The target is an HPr family phosphocarrier protein.

Target sequence: MVSEKVTIVNPSGLHLLNAVNLSNSVSRYKSSMSFTYENNGMQGTVNLKSILSIVAAGIRQGDTIEICSSGEDEEEALRAAIAAIKSGLGETPE

Starting nanobody, numbered sequentially along its chain: QGQLVESGGGLVQPGGSLRLSCADAGDTFRLYLYAWYRQAPGKERELVARIFGDDFTSYADFVKGRFTISRDNAKSTLYLQMNSLKPEDTAMYYCARSRFTRSGYSPKPYWGQGTRVTVSA

Computed backbone of the complex, before any changes:
């Protein structure tokens, strides 16, 4: 298992379209992919391959999440998710 | 349809357990985000736990590890298993659902009537 913390930089956070882009960035990998967060007195765990679960978490610009990847392609999957987030998930960072 | 009905509250001693239930009869819309809230006397309503499908759960920092939120889709019923109860858990407990919108889940949930939990020696 590998993991990495990353801060959400796109203005809309993990809104519907951004959640689609994030989930799609990892959809071809066989590894189990999730993120955890601790915000606003709440702690949560989200399946990265579930678009509506990503939306339900309510993650905003500036929030930090920890992406976890476990499986035979775990490092490639983690890199893909991190790269997608750092690029802004289809939205120009501010 | 549209009504949330809580049950399972009661009086328990510290360290005890309760399981709260919330029936969302007739509602088959799978996009709802379900939650439990609580309100102690003189305090504002506070979020306890949330669930969406099988892929998202979250808990307030103050209850993590003692409570578990779950769903039985066949019965359209939401549960809160409450273990290791403490006097500070005494409150009215409400289930809630939030509708998916274009901007995400609505911040104004639809509320049930509540069920009372009292934890005292």

The structures and binding effects described here, however plausible, are computed predictions and have not been measured.

## Variant 1: Phe56Thr

The Phe56Thr variant is predicted to bind far less tightly than the starting design. Phe56, in the binder's CDR2, lies between the target's strand residues Tyr37 and Val46 and its helical residues Ser53, Ala56 and Ala57. With threonine, no reliable binding mode emerges, probably because the small polar side chain cannot fill this largely nonpolar site.

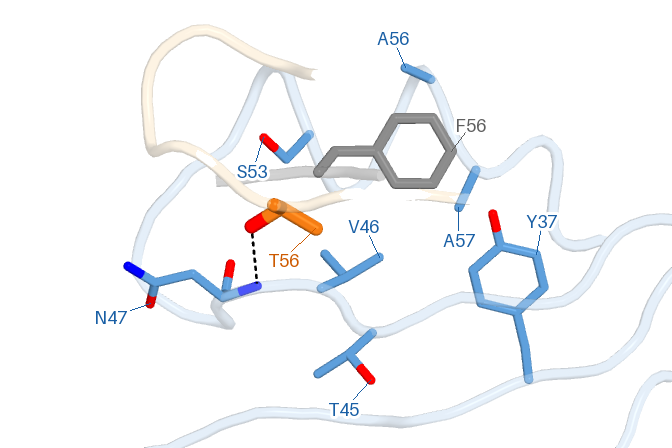
Phe56Thr is shown with the old side chain in gray, the new one in orange and target residues, including Tyr37, Val46 and Ala56, in blue. Each close-up shows one of several predicted models, with close polar atoms joined by dashes; the description keeps to bonds found in a majority of the models.

## Variant 2: Phe56Val

Phe56Val brings a large loss of predicted affinity relative to the starting design. Valine is hydrophobic, yet the binder again cannot be placed with confidence. This suggests that bridging the target's strands and helix takes the reach and flat face of a ring.

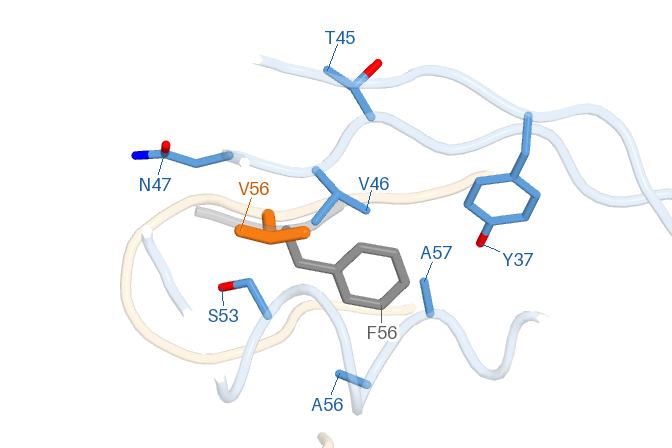
Phe56Val is overlaid on the earlier design's pose, beside target Tyr37, Val46 and Ala56.

## Variant 3: Asp55Asn

The Asp55Asn variant's modelled grip is far looser than that of the starting design. Asp55 in CDR2 pairs its backbone with target Asn47, hydrogen-bonds further to that residue, and rests against both it and target Ser50. Asparagine preserves all of this, so the contacts do not explain the loss, although the missing negative charge may matter.

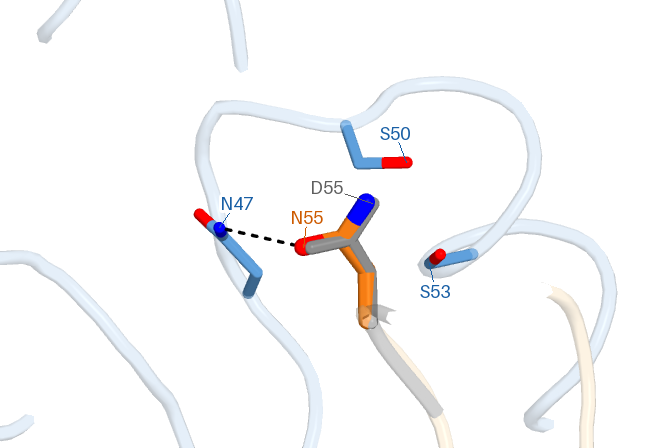
Asp55Asn is shown with target Asn47, Ser50 and Ser53.

## Variant 4: Phe56Tyr

According to the prediction, Phe56Tyr makes the binder better at holding the target. Tyrosine keeps the ring's packing and adds a hydrogen bond to target Tyr37, while binder Arg50 loses its own bond to that residue. The new hydroxyl plausibly gives target Tyr37 a partner already held in place by packing. This variant becomes the current lead.

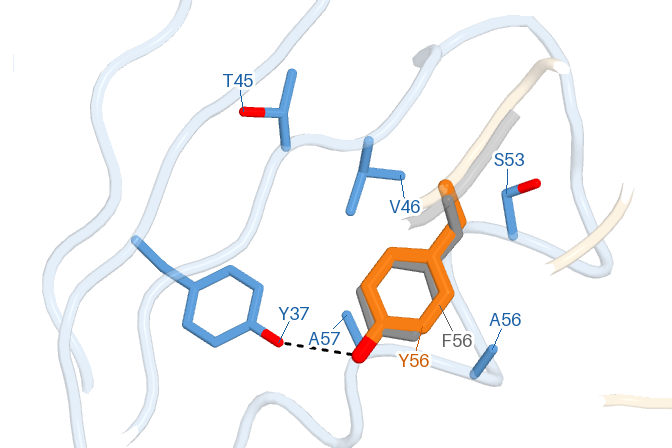
Phe56Tyr is shown among target Tyr37, Val46, Ser53, Ala56 and Ala57.

## Variant 5: Arg50Gln

The Arg50Gln variant is expected to bind about as tightly as the current lead. Arg50 in CDR2 now only grazes target Ala56, and glutamine similarly brushes target Met42, while binder Tyr105 gains contact with target Val55. The arginine appears to contribute little in this setting, and the substitution is not kept.

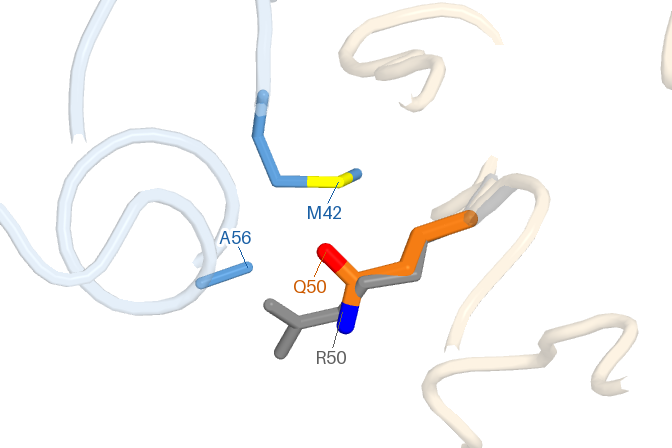
Arg50Gln is shown with target Met42 and Ala56.

## Variant 6: Ser58Tyr and Arg102Leu

Together, Ser58Tyr and Arg102Leu cause a large drop in predicted affinity. In the current lead, Ser58 of CDR2 lightly touches target Tyr37, Met42, Gln43 and Gly44, and Arg102 of CDR3 just reaches target Leu16. The variant has no dependable pose. Crowding by tyrosine is possible, but the effects of the two substitutions cannot be separated.

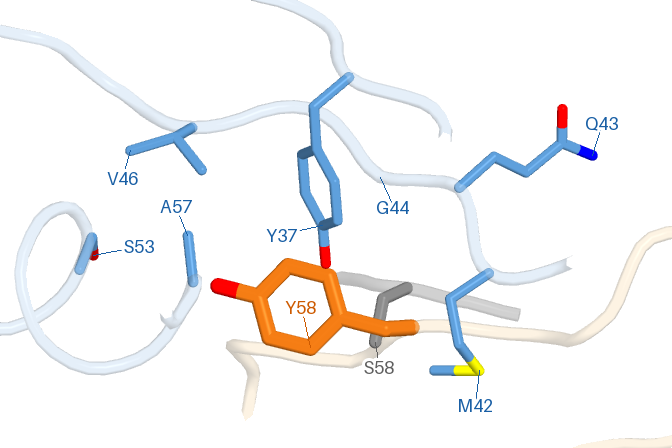
Ser58Tyr is shown beside target Tyr37, Met42, Gln43 and Gly44.

## Variant 7: Asp55Glu and Ser58Glu

With Asp55Glu and Ser58Glu, the computed grip is far looser than the current lead's. Binder Asp55's bonds to target Asn47 and Ser58's light contacts give way to an uncertain placement. Both substitutions lengthen side chains where CDR2 runs close along a target strand, and either could disturb that fit.

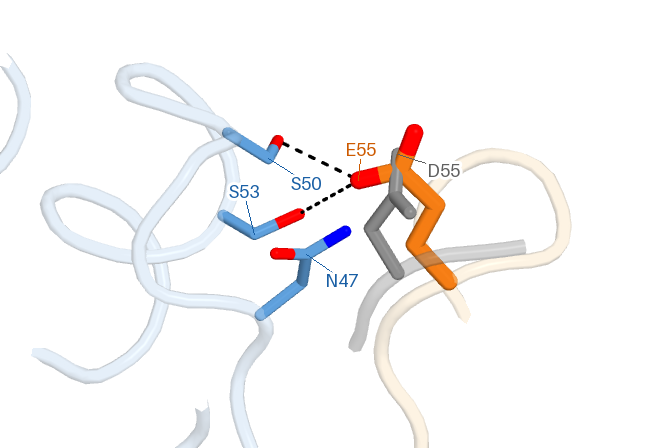
Asp55Glu, from the double variant, is shown with target Asn47, Ser50 and Ser53.

## Variant 8: Tyr56Ile and Phe100Asp

Tyr56Ile with Phe100Asp is predicted to make the binder far worse at holding the target, and no convincing complex forms. Isoleucine removes the ring and hydroxyl that engage target Tyr37. In CDR3, aspartate puts a charge where Phe100 covers target Leu52 and Val55. Both changes look unfavorable, though their shares of the loss are unknown.

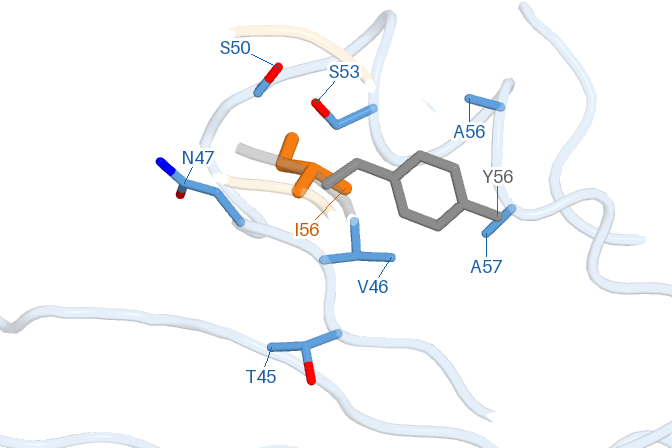
Tyr56Ile is overlaid on the earlier design's pose, near target Val46, Ser53, Ala56 and Ala57.

## Variant 9: Asp55Glu

The variant carrying Asp55Glu alone is modelled as binding far less tightly than the current lead. Its position on the target is unresolved even though the charge is conserved. The extra methylene probably moves the carboxylate out of the geometry that suits target Asn47.

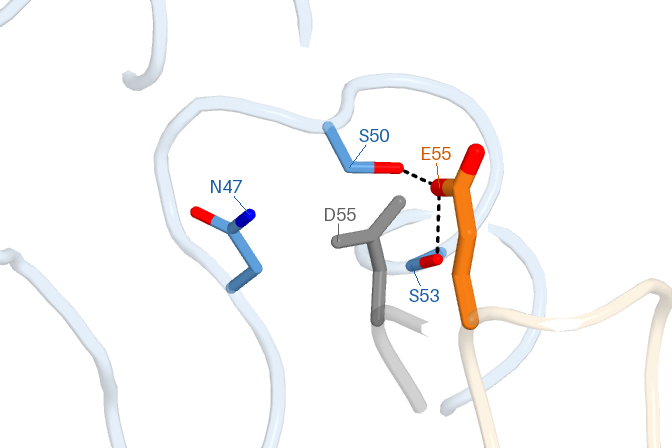
Asp55Glu is shown beside target Asn47, Ser50 and Ser53.

## Variant 10: Asp55Asn

Asp55Asn, now in a binder carrying Tyr56, again gives a large loss of predicted affinity. This time no trustworthy pose remains in which to assess the bonds to target Asn47. Read alongside the glutamate result, this suggests that aspartate's length and charge both matter.

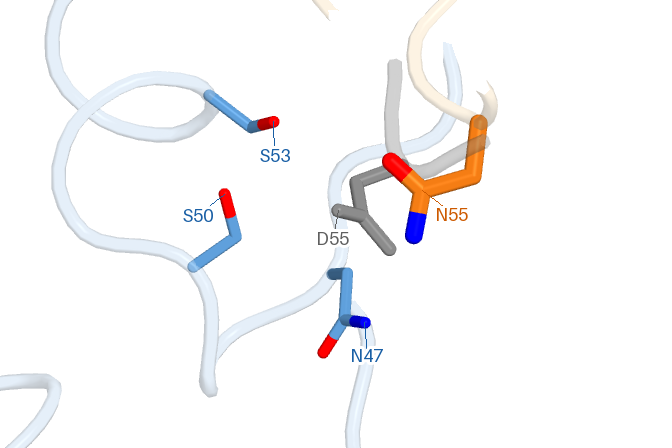
Asp55Asn is shown next to target Asn47, Ser50 and Ser53.

## Variant 11: Ser58Asn

The Ser58Asn variant's predicted grip is far looser than the current lead's. Serine only skims target Tyr37 and the stretch from Met42 to Gly44, yet the modestly larger asparagine leaves the binder without a settled pose. Light contact here may signal a confined space.

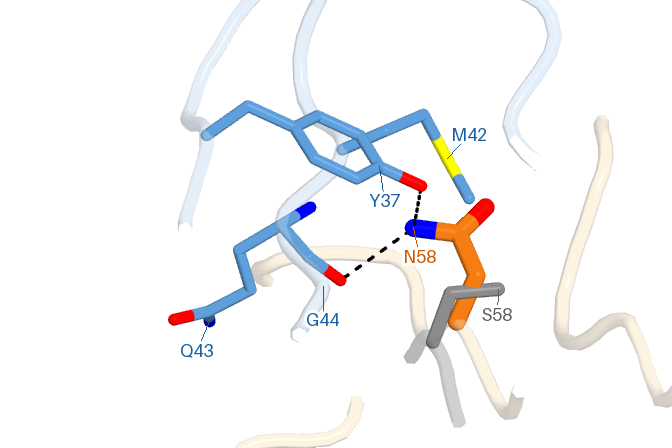
Ser58Asn is shown with target Tyr37, Met42, Gln43 and Gly44.

## Variant 12: Ser58His

In the prediction, Ser58His leaves the binder far worse at holding the target, with no well-defined placement. The neighboring binder residues Thr57 and Tyr59 normally form backbone hydrogen bonds with target Thr45 and Gln43, respectively. A bulky ring between them may force the paired strands apart.

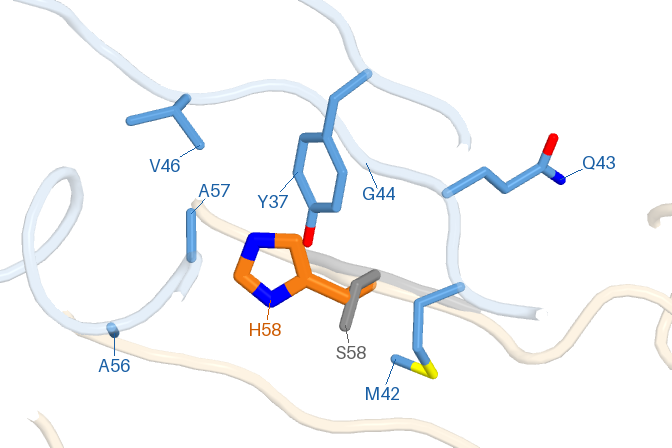
Ser58His is shown near target Tyr37, Met42, Gly44 and Val46.

## Variant 13: Ser58Ala and Phe100Leu

The variant combining Ser58Ala and Phe100Leu is predicted to bind more tightly than the current lead. Alanine retains serine's light contacts, while leucine keeps the packing against target Leu52 and Val55 and also reaches target Ala56. Nearby, binder Arg102 gains a backbone hydrogen bond with target Leu16, and binder Ser103 settles against target His15. The smaller leucine may let CDR3 sit closer, and alanine may suit the confined site, but neither is tested alone. Both are carried forward.

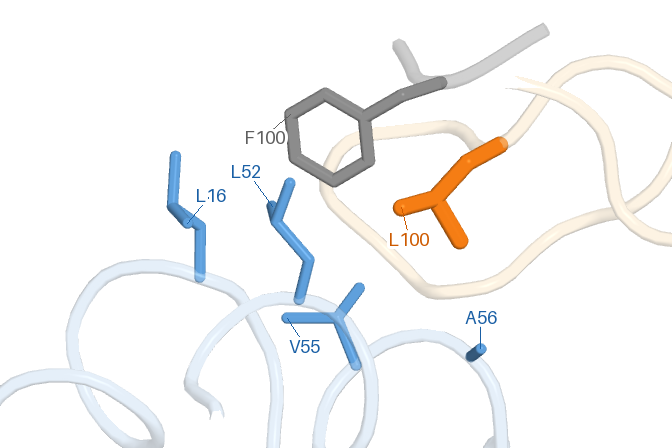
Phe100Leu is shown with target Leu16, Leu52, Val55 and Ala56.

## Variant 14: Tyr105Pro

Tyr105Pro yields a gain in predicted affinity. In the current lead, Tyr105 of CDR3 has no persistent contact with the target, whereas proline rests on the target's helical Ala56. Its compact nonpolar ring suits that methyl group and may also stiffen the loop. This variant becomes the current lead.

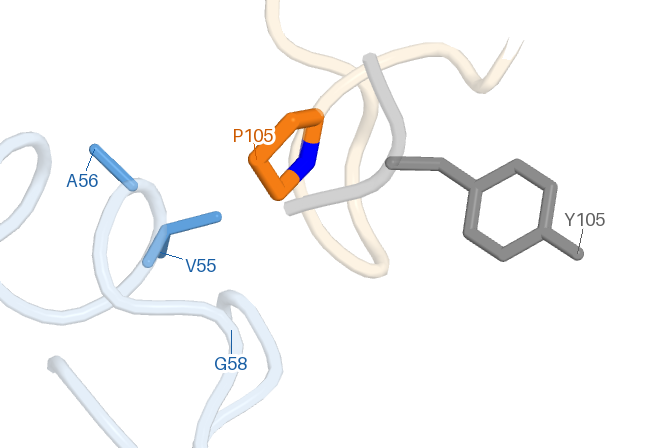
Tyr105Pro is shown with target Val55, Ala56 and Gly58.

## Variant 15: Ser103Tyr

The Ser103Tyr variant's modelled grip is about the same as the current lead's. Serine and tyrosine at this CDR3 position both lie against target His15, so the larger ring finds no new partner. Serine is retained.

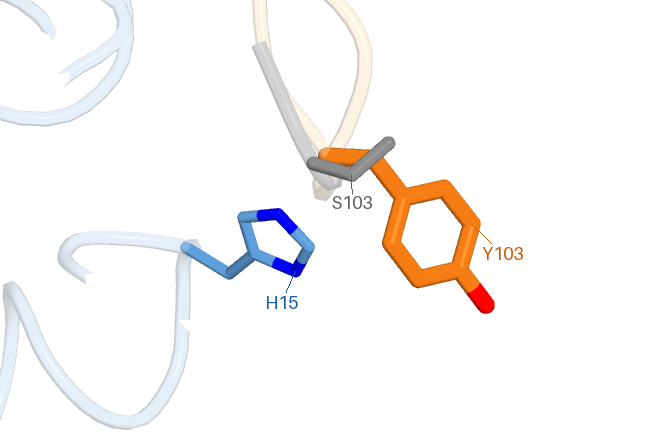
Ser103Tyr is shown with target His15.

## Variant 16: Asp55Leu

According to the prediction, Asp55Leu makes the binder worse at holding the target. Leucine keeps the backbone pairing with target Asn47 and the packing against target Asn47 and Ser50. Its nonpolar side chain cannot make aspartate's additional hydrogen bond, which likely contributes to the loss.

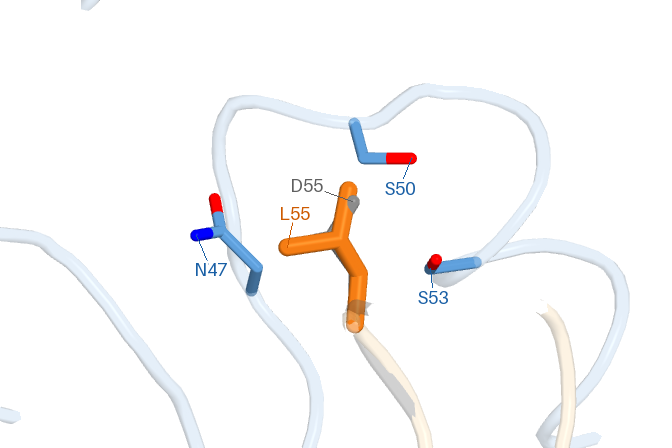
Asp55Leu is shown with target Asn47, Ser50 and Ser53.

## Variant 17: Asp55Glu

The Asp55Glu variant is expected to bind less tightly than the current lead. In this background the backbone pairing and packing survive, but the additional hydrogen bond to target Asn47 disappears. This again suggests that glutamate is too long, and aspartate stays.

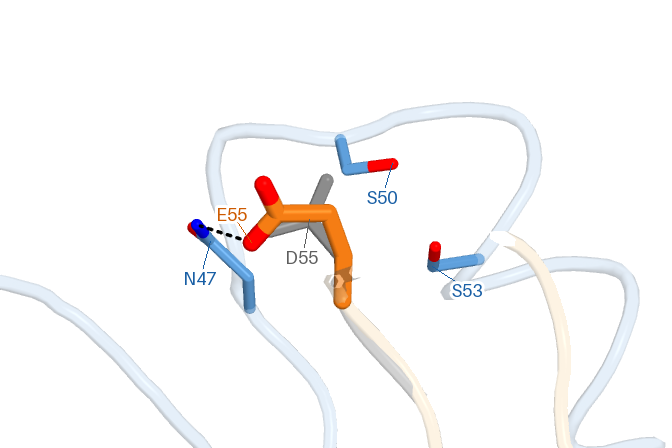
Asp55Glu is shown alongside target Asn47, Ser50 and Ser53.

## The final design and the target's preferences

The best design is variant 14, which carries Phe56Tyr, Ser58Ala, Phe100Leu and Tyr105Pro. Its interface is modelled with confidence, and its predicted binding is far better than that of the starting design.

Final sequence: QGQLVESGGGLVQPGGSLRLSCADAGDTFRLYLYAWYRQAPGKERELVARIFGDDYTAYADFVKGRFTISRDNAKSTLYLQMNSLKPEDTAMYYCARSRLTRSGPSPKPYWGQGTRVTVSA

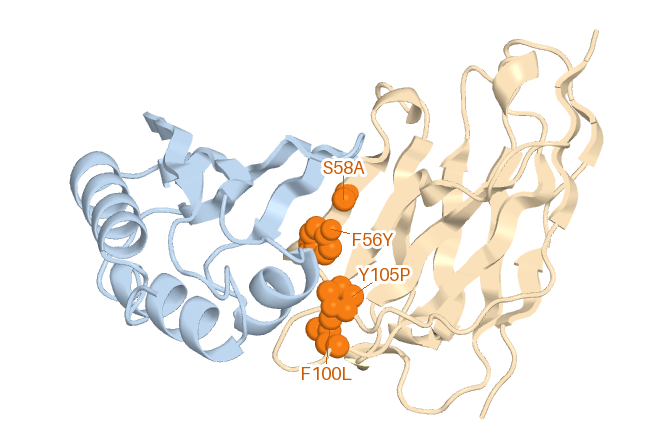
The final complex is shown with the target in pale blue, the binder in pale orange and the side chains that differ from the start as orange spheres.

The predictions favor a binder whose Asp55, Thr57, Tyr59 and Asp61 pair through the backbone with target Asn47, Thr45, Gln43 and Gly41. Along this binder segment, position 55 calls for aspartate, position 56 for an aromatic ring, preferably tyrosine bonded to target Tyr37, and position 58 for a side chain as small as alanine or serine.

They also favor nonpolar cover for the target helix around Leu52 and Ala56, supplied by binder Phe52, Leu100 and Pro105, although leucine's benefit is seen only together with Ala58. Binder positions 50 and 103 tolerate the substitutions tried. The changes to avoid are replacing Asp55, even conservatively, removing the ring at position 56, enlarging position 58 and, less certainly, placing a charge at position 100.